Client: The target is a DUF2703 domain-containing protein from Chloroflexota.

Target sequence: MDIVVYMSPSCDHTDEILQLMEECLAECGVTTGYQTVETRDFEDAKEKKSLGCPTIRTNGVDIEYGPQEPEEYTSGCRYYNTLDGWKPMPPKNLIIGGIKRAQEKL

Starting nanobody: QVQLVESGGGLVQPGGSLRLSCAASGFTFSDYTMNWYRQVPGQGLEWVTSILVKGTPLYADSVKGRFTVSRDNPKSTVSLQMNSLKPEDTGVYYCMALKRGSIGPNHWGQGTQVTVSS

Predicted structure:
């Protein structure tokens, strides 16, 4: 199972993203860790296919869009629609859901 | 050379307490989430507790309120205080280290036996 987190230097909540990932990994019993990938600018984000900061993929599948993700790449902030409104971080349940789907297909 | 060494296991009666310790060497301890897993006889590995890079503790529901995890970064140690022990807590307890934001190799200790029996 591969977990990749795309982040940008312009994203000023990187530590909060990493803390959220640590929480989700622990609660899902993931022992293999996760990779971080930096997207420095728009061209770098386009090459790496980042949908903004943060973009999280489990086995190459975006945790929000699944296999039908858009092709609109950016190094900017990515907002997630949550029960508490739009936030620049995914809700914890979305990350856990992505991890659990990847664990079931192993 | 990376090394994790658990200690403090033993035989204790139900309702008793034990304190586990994990001593780490060979890596930058403060960059790692430290984890406790246990292997219960006849079952696979079970996550017990974690202490995150910034010191936030997390607990499995089965141990909440009974177990307390802590870390001492200057001494490169993790401790697990286990109170109100039950027979269900019997198992081999492993310390495991994961580097924040990396696929780098996870590190496992050799384990320490905890037996809760009357």

Consultant: Every structure and every verdict on binding here comes from computation, not from measurement.

Client: Numbering each chain sequentially, what does L58V do in the nanobody's CDR2, where leucine rests against target E23?

Consultant: It ranks about level with the start, which remains the running best. Valine contacts target E27 instead, while binder V53 loses its hold on target E22 and binder K54 its salt bridge to target D15. A smaller hydrophobic residue seems adequate beside this target helix.

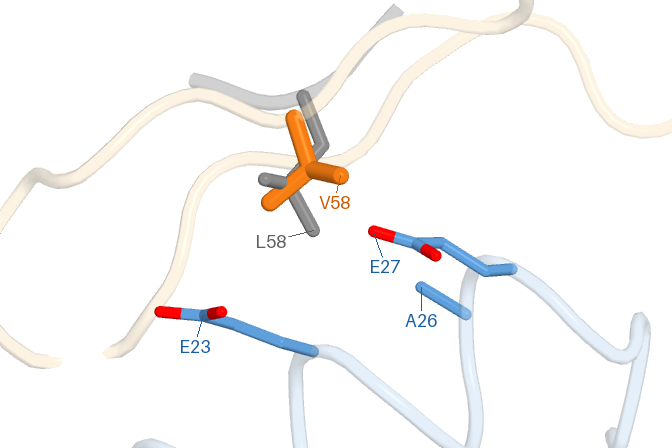
L58V near target E23, A26 and E27, with the old side chain gray, the new one orange and target residues blue. Throughout, dashed lines are the polar contacts of just the one model drawn; some don't hold up in repeat predictions, and the text doesn't count them.

Client: In CDR3, S102 makes a backbone-to-backbone hydrogen bond with target Y34. How does S102V fare?

Consultant: This variant ranks worse. The bond survives, and binder G101 adds a backbone pairing with target T36, but binder V53 loses its hydrogen bond and packing with target E22. The cost may lie in CDR2, though the contacts leave that uncertain.

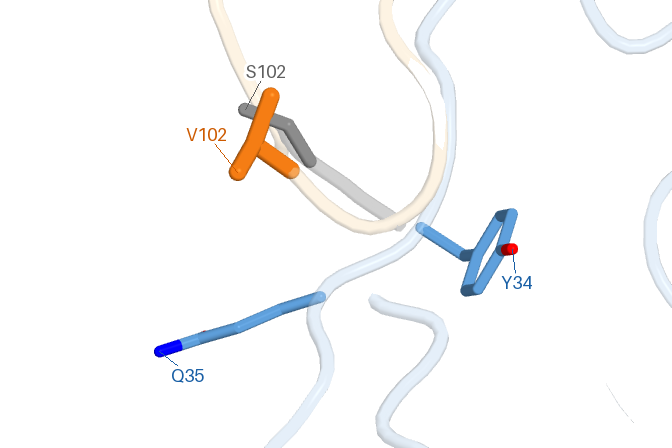
S102V beside target Y34 and Q35.

Client: CDR2's L52 lies against Q19 and E22 on the target helix. What about L52I?

Consultant: It is expected to be a weaker binder than the start. Isoleucine touches the same residues, but binder V53 lets go of target E22, and binder T56 loses its hydrogen bond to target Q19. Branching closer to the backbone may nudge these neighbors out of place.

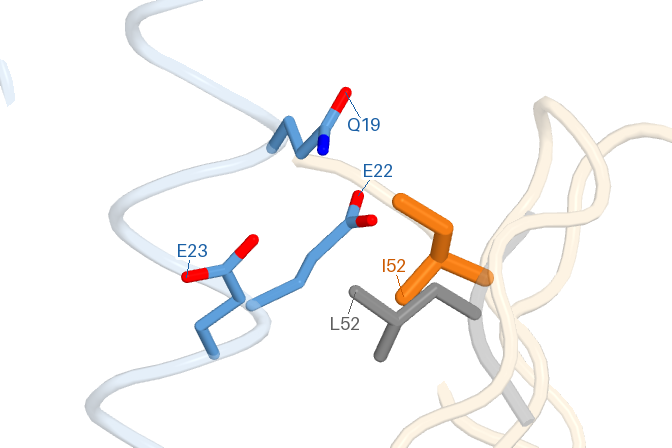
L52I with target Q19, E22 and E23.

Client: Suppose L58G removes the side chain that meets target E23.

Consultant: That ranks far worse, and no reliable bound arrangement emerges. Since valine is tolerated, the position probably needs some hydrophobic bulk. Glycine offers none and may also loosen the nanobody's backbone.

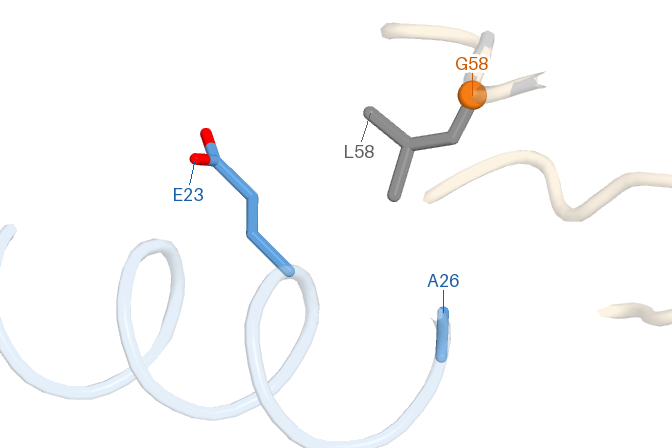
L58G laid onto the earlier design's pose, near target E23 and A26.

Client: And L52R, putting a positive charge where leucine touches target Q19 and E22?

Consultant: The variant is expected to be a much weaker binder, with no dependable placement on the target. Acidic residues nearby do not guarantee a salt bridge. Leucine probably covers the nonpolar stems of those target side chains, in a space unsuited to arginine.

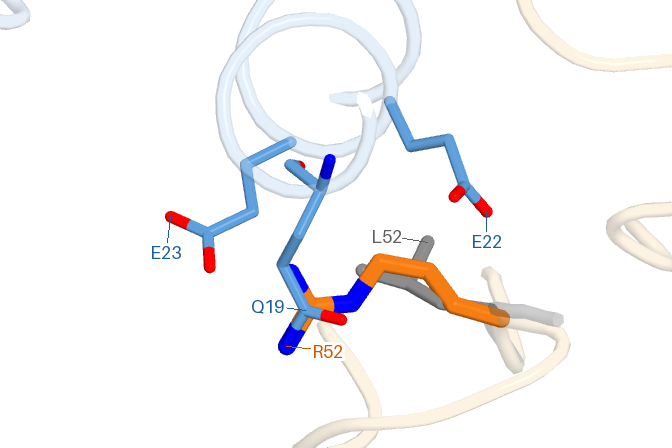
L52R superimposed on the earlier design's pose, with target Q19, E22 and E23.

Client: L52Y brings an aromatic ring to that same contact with target Q19 and E22. What happens?

Consultant: It also ranks far worse than the start, and the prediction cannot settle on a complex. Taken with isoleucine and arginine, this suggests a site sensitive to both size and shape.

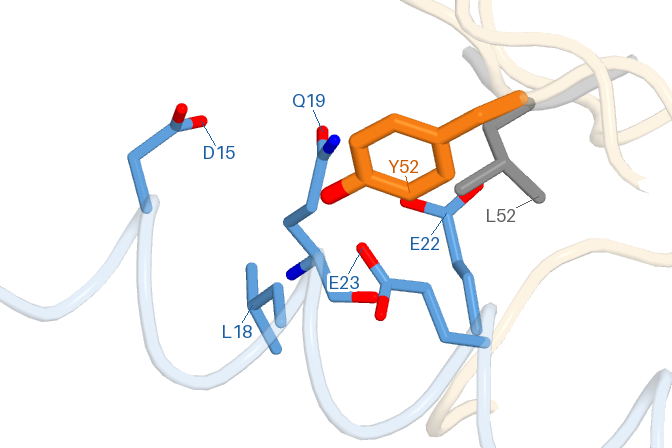
L52Y overlaid on the earlier design's pose, among target D15, L18, Q19, E22 and E23.

Client: What about S102R, at the serine whose backbone pairs with target Y34?

Consultant: Expect a much weaker binder. The pairing persists, and binder R100 even gains a hydrogen bond to the backbone of target D15, so the contacts don't explain the drop. A long, charged side chain may be awkward in this loop.

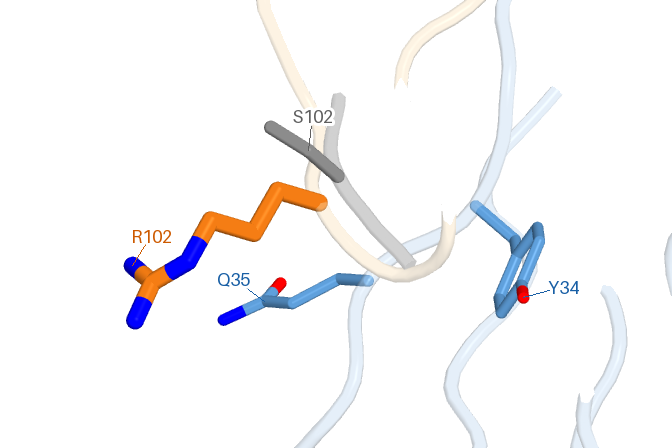
S102R next to target Y34 and Q35.

Client: Further along CDR3, N106 hydrogen-bonds to the backbone of target T31. How does N106G compare?

Consultant: It ranks better and becomes the running best. Glycine bonds to target T31 through its own backbone, binder G104 pairs likewise with target T32, and binder L98 gains packing against that same threonine. Removing the side chain plausibly lets CDR3 lie closer along the target loop, so the main chains can meet.

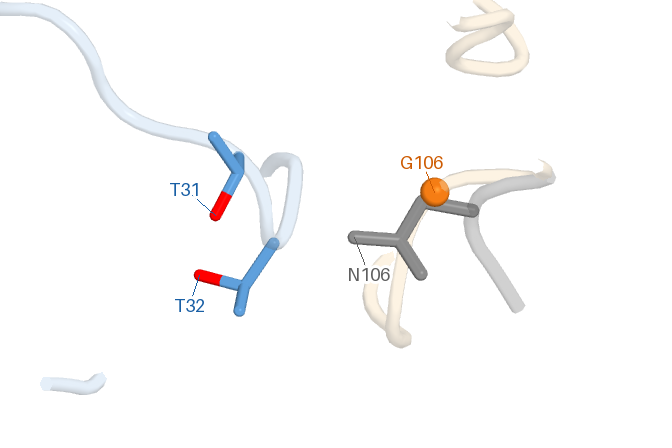
N106G with target T31 and T32.

Client: With N106G carried forward, CDR3's I103 leans on target Q35 and pairs its backbone with target Y34. What does I103L do?

Consultant: The ranking is essentially unchanged, so the running best stays. Leucine keeps those contacts and adds packing on target Y34. The backbone bond, which either residue can supply, may matter more than the side chain's branching.

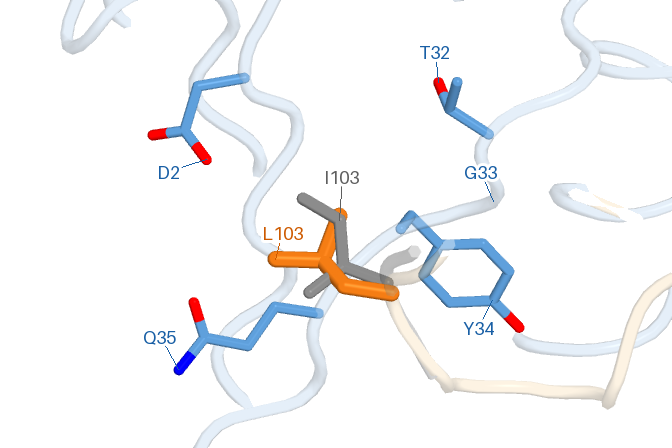
I103L near target D2, T32, G33, Y34 and Q35.

Client: G101 in CDR3 uses its backbone to hydrogen-bond with target Y34 and T36. What if we make G101F?

Consultant: It ranks far below the running best and yields no trustworthy pose. Glycine lets a backbone approach closely and adopt angles other residues resist. A phenyl ring probably prevents that fit.

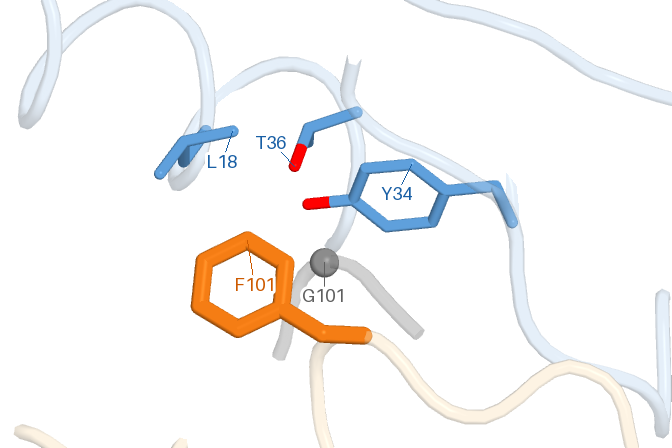
G101F with target L18, Y34 and T36.

Client: And G101L, replacing the same glycine bonded to target Y34 and T36?

Consultant: This too is expected to be a far weaker binder. Leucine and binder R100 now press on target Y34, but the glycine's hydrogen bonds are gone. Binder I103 and G104 lose their backbone pairings with target Y34 and T32, and R100 its salt bridge to target D15. The added bulk seems to pry CDR3 away.

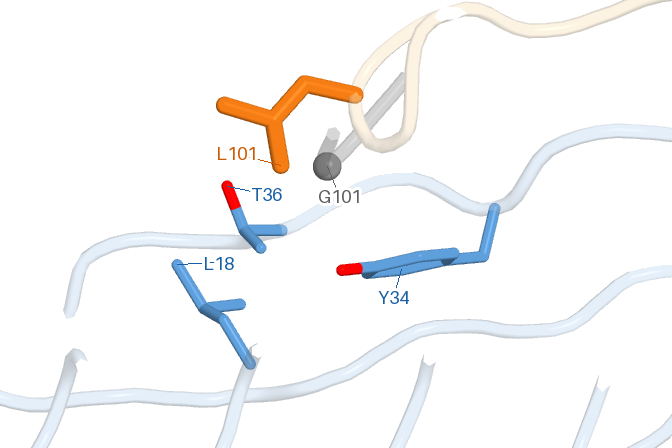
G101L among target L18, Y34 and T36.

Client: CDR3's L98 sits against target T31 and T32. How about L98Q?

Consultant: The variant ranks much worse. Glutamine only grazes target T31, T32 and G33, and the backbone bonds from binder G101, I103 and G106 to target T36, Y34 and T31 disappear. Leucine's nonpolar packing probably braces CDR3 in a way a polar amide cannot.

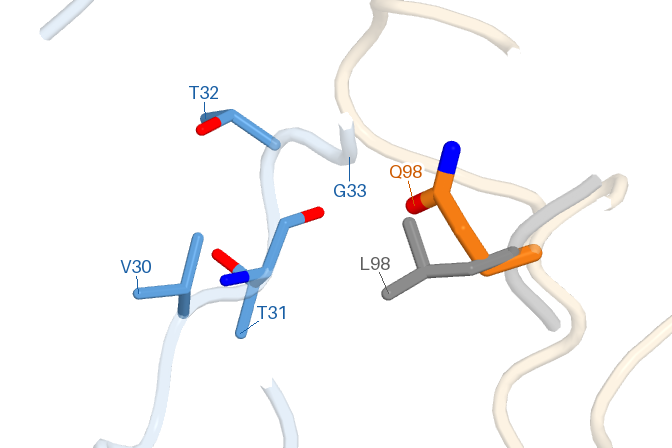
L98Q facing target V30, T31, T32 and G33.

Client: What does I103F do, where isoleucine touches target Q35 and bonds to the backbone of target Y34?

Consultant: It ranks about even with the running best and isn't kept. Phenylalanine preserves those contacts and also reaches target T32. The position appears to have room for varied hydrophobic residues, though extra contact brings no clear reward.

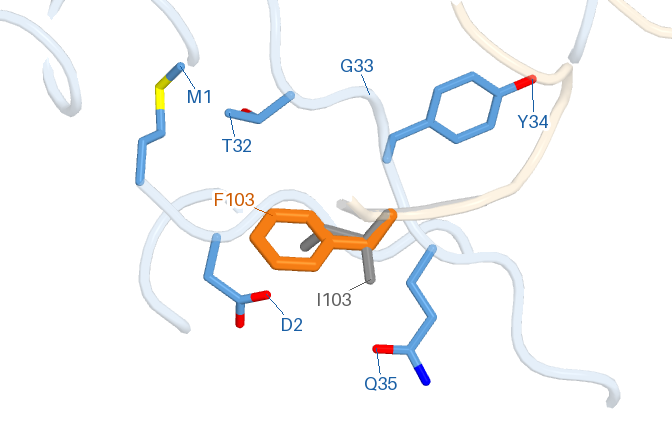
I103F with target M1, D2, T32, G33, Y34 and Q35.

Client: Consider L98T, a shorter residue in place of the leucine against target T31 and T32.

Consultant: A far weaker binder is expected. Threonine just brushes target T31, and the same backbone bonds vanish as with glutamine. Both results suggest that CDR3's hydrogen bonding depends on a substantial nonpolar side chain here.

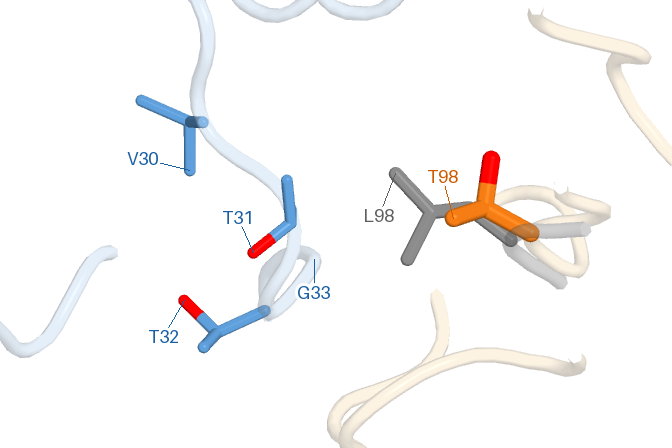
L98T near target V30, T31, T32 and G33.

Client: In the running best, CDR2's V53 makes only glancing contact with target E22. What about V53N?

Consultant: That ranks far worse. Asparagine finds no consistent partner on the target, and binder T56 loses its hydrogen bond to target Q19. Valine may help shape CDR2, since its faint direct contact hardly accounts for so large a drop.

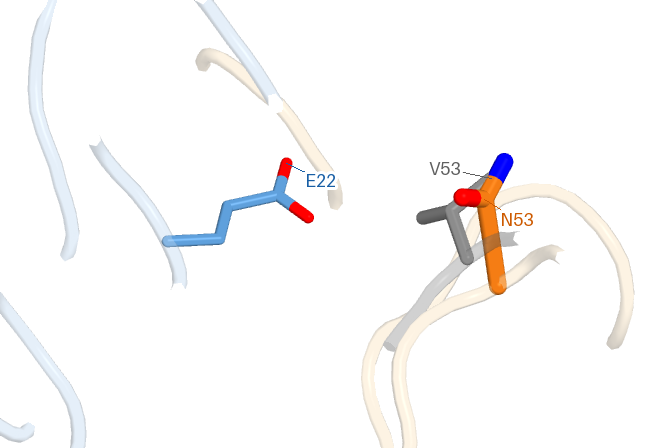
V53N beside target E22.

Client: R100 in CDR3 forms salt bridges with target D15 and E22 and lies against target L18 and E22. What happens with R100K?

Consultant: It is expected to be a much weaker binder, and no convincing complex is predicted. Positive charge alone seems insufficient. Arginine's broad, flat guanidinium group can share hydrogen bonds between separated acids, a geometry lysine's compact tip probably cannot match.

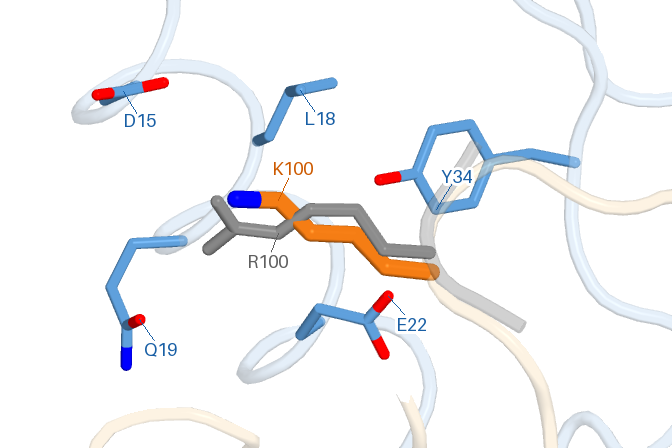
R100K with target D15, L18, Q19, E22 and Y34.

Client: CDR2's S50 scarcely reaches target A26. How does S50V do?

Consultant: Its rank hardly moves, and the running best stands. Valine does settle against target A26, while packing on target E22 passes from binder R100 to binder T33. The gains and losses may simply cancel.

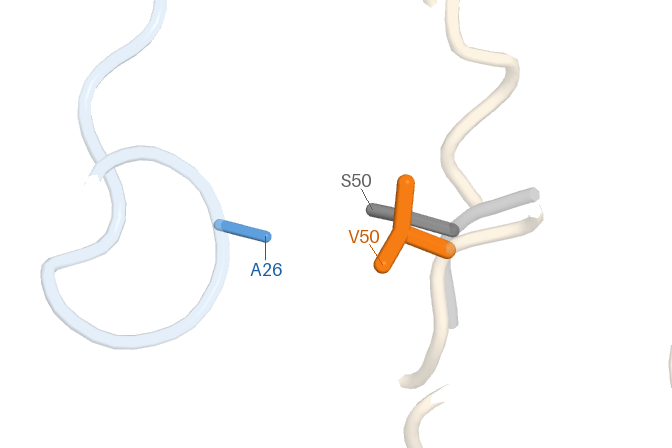
S50V next to target A26.

Client: And T56Q, where the CDR2 threonine hydrogen-bonds to target Q19?

Consultant: It ranks about the same, so threonine stays. Glutamine makes a hydrogen bond to the same partner, suggesting that this spot accepts polar side chains of different lengths.

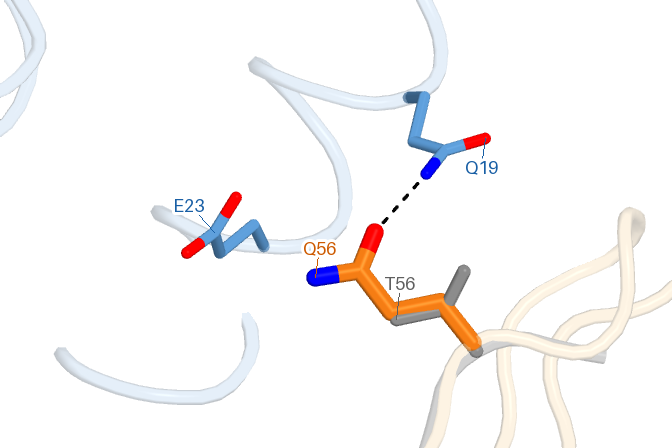
T56Q near target Q19 and E23.

Client: What about S102V with N106G in place? The serine still pairs its backbone with target Y34.

Consultant: This variant is expected to be a stronger binder and becomes the running best. The pairing remains, and the backbones of binder G101 and I103 gain hydrogen bonds to target Q35. Valine favors an extended backbone, which may suit a CDR3 already drawn along the target by N106G. The same mutation ranks worse in the starting design, so its value depends on context.

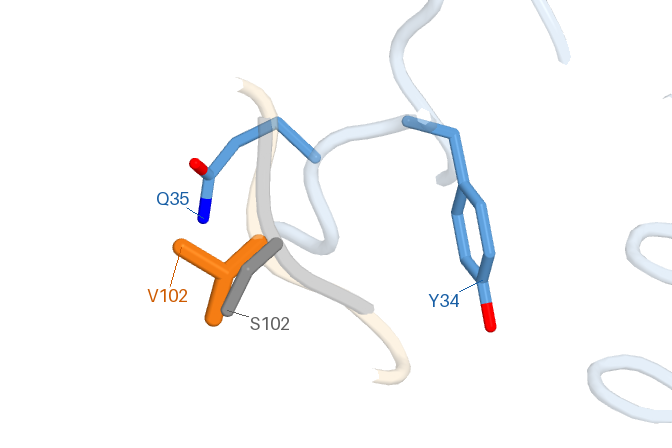
S102V in the N106G design, with target Y34 and Q35.

Client: Which design is best overall?

Consultant: S102V/N106G, which ranks far better than the start and has a confidently predicted interface.

Final sequence: QVQLVESGGGLVQPGGSLRLSCAASGFTFSDYTMNWYRQVPGQGLEWVTSILVKGTPLYADSVKGRFTVSRDNPKSTVSLQMNSLKPEDTGVYYCMALKRGVIGPGHWGQGTQVTVSS

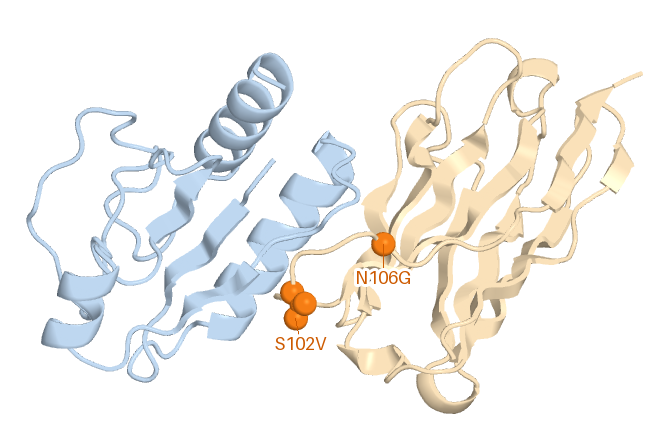
The whole final complex, with the target pale blue, the binder pale orange and side chains that differ from the start as orange spheres.

Client: So what does this target want from a binder?

Consultant: The predictions favor a CDR3 that runs backbone to backbone along the target's loop and strand from T32 to T36. In the binder, that means glycine at 101 and 106, with valine at 102 once G106 is present. Binder L98 supplies nonpolar packing on target T31 to G33, while position 103 accepts isoleucine, leucine or phenylalanine. Binder Y37, M96 and W108 also surround target T31, though no variant tests them.

Against the target helix, the predictions favor binder R100 spanning target D15 and E22, and binder L52 resting on target Q19 and E22. The binder also does best with valine at 53, some hydrophobic bulk at 58 and probably a hydrogen-bonding side chain at 56. Binder K54 reaches target D15 and binder W47 covers target A26 and E27, both untested.

The changes they disfavor in the binder are bulk at 101, polar residues at 98, asparagine at 53, lysine at 100, arginine at 102, glycine at 58, and reshaping or enlarging L52. Added side-chain contact alone earns little here, whereas the better-ranked variants extend CDR3's backbone hydrogen bonding.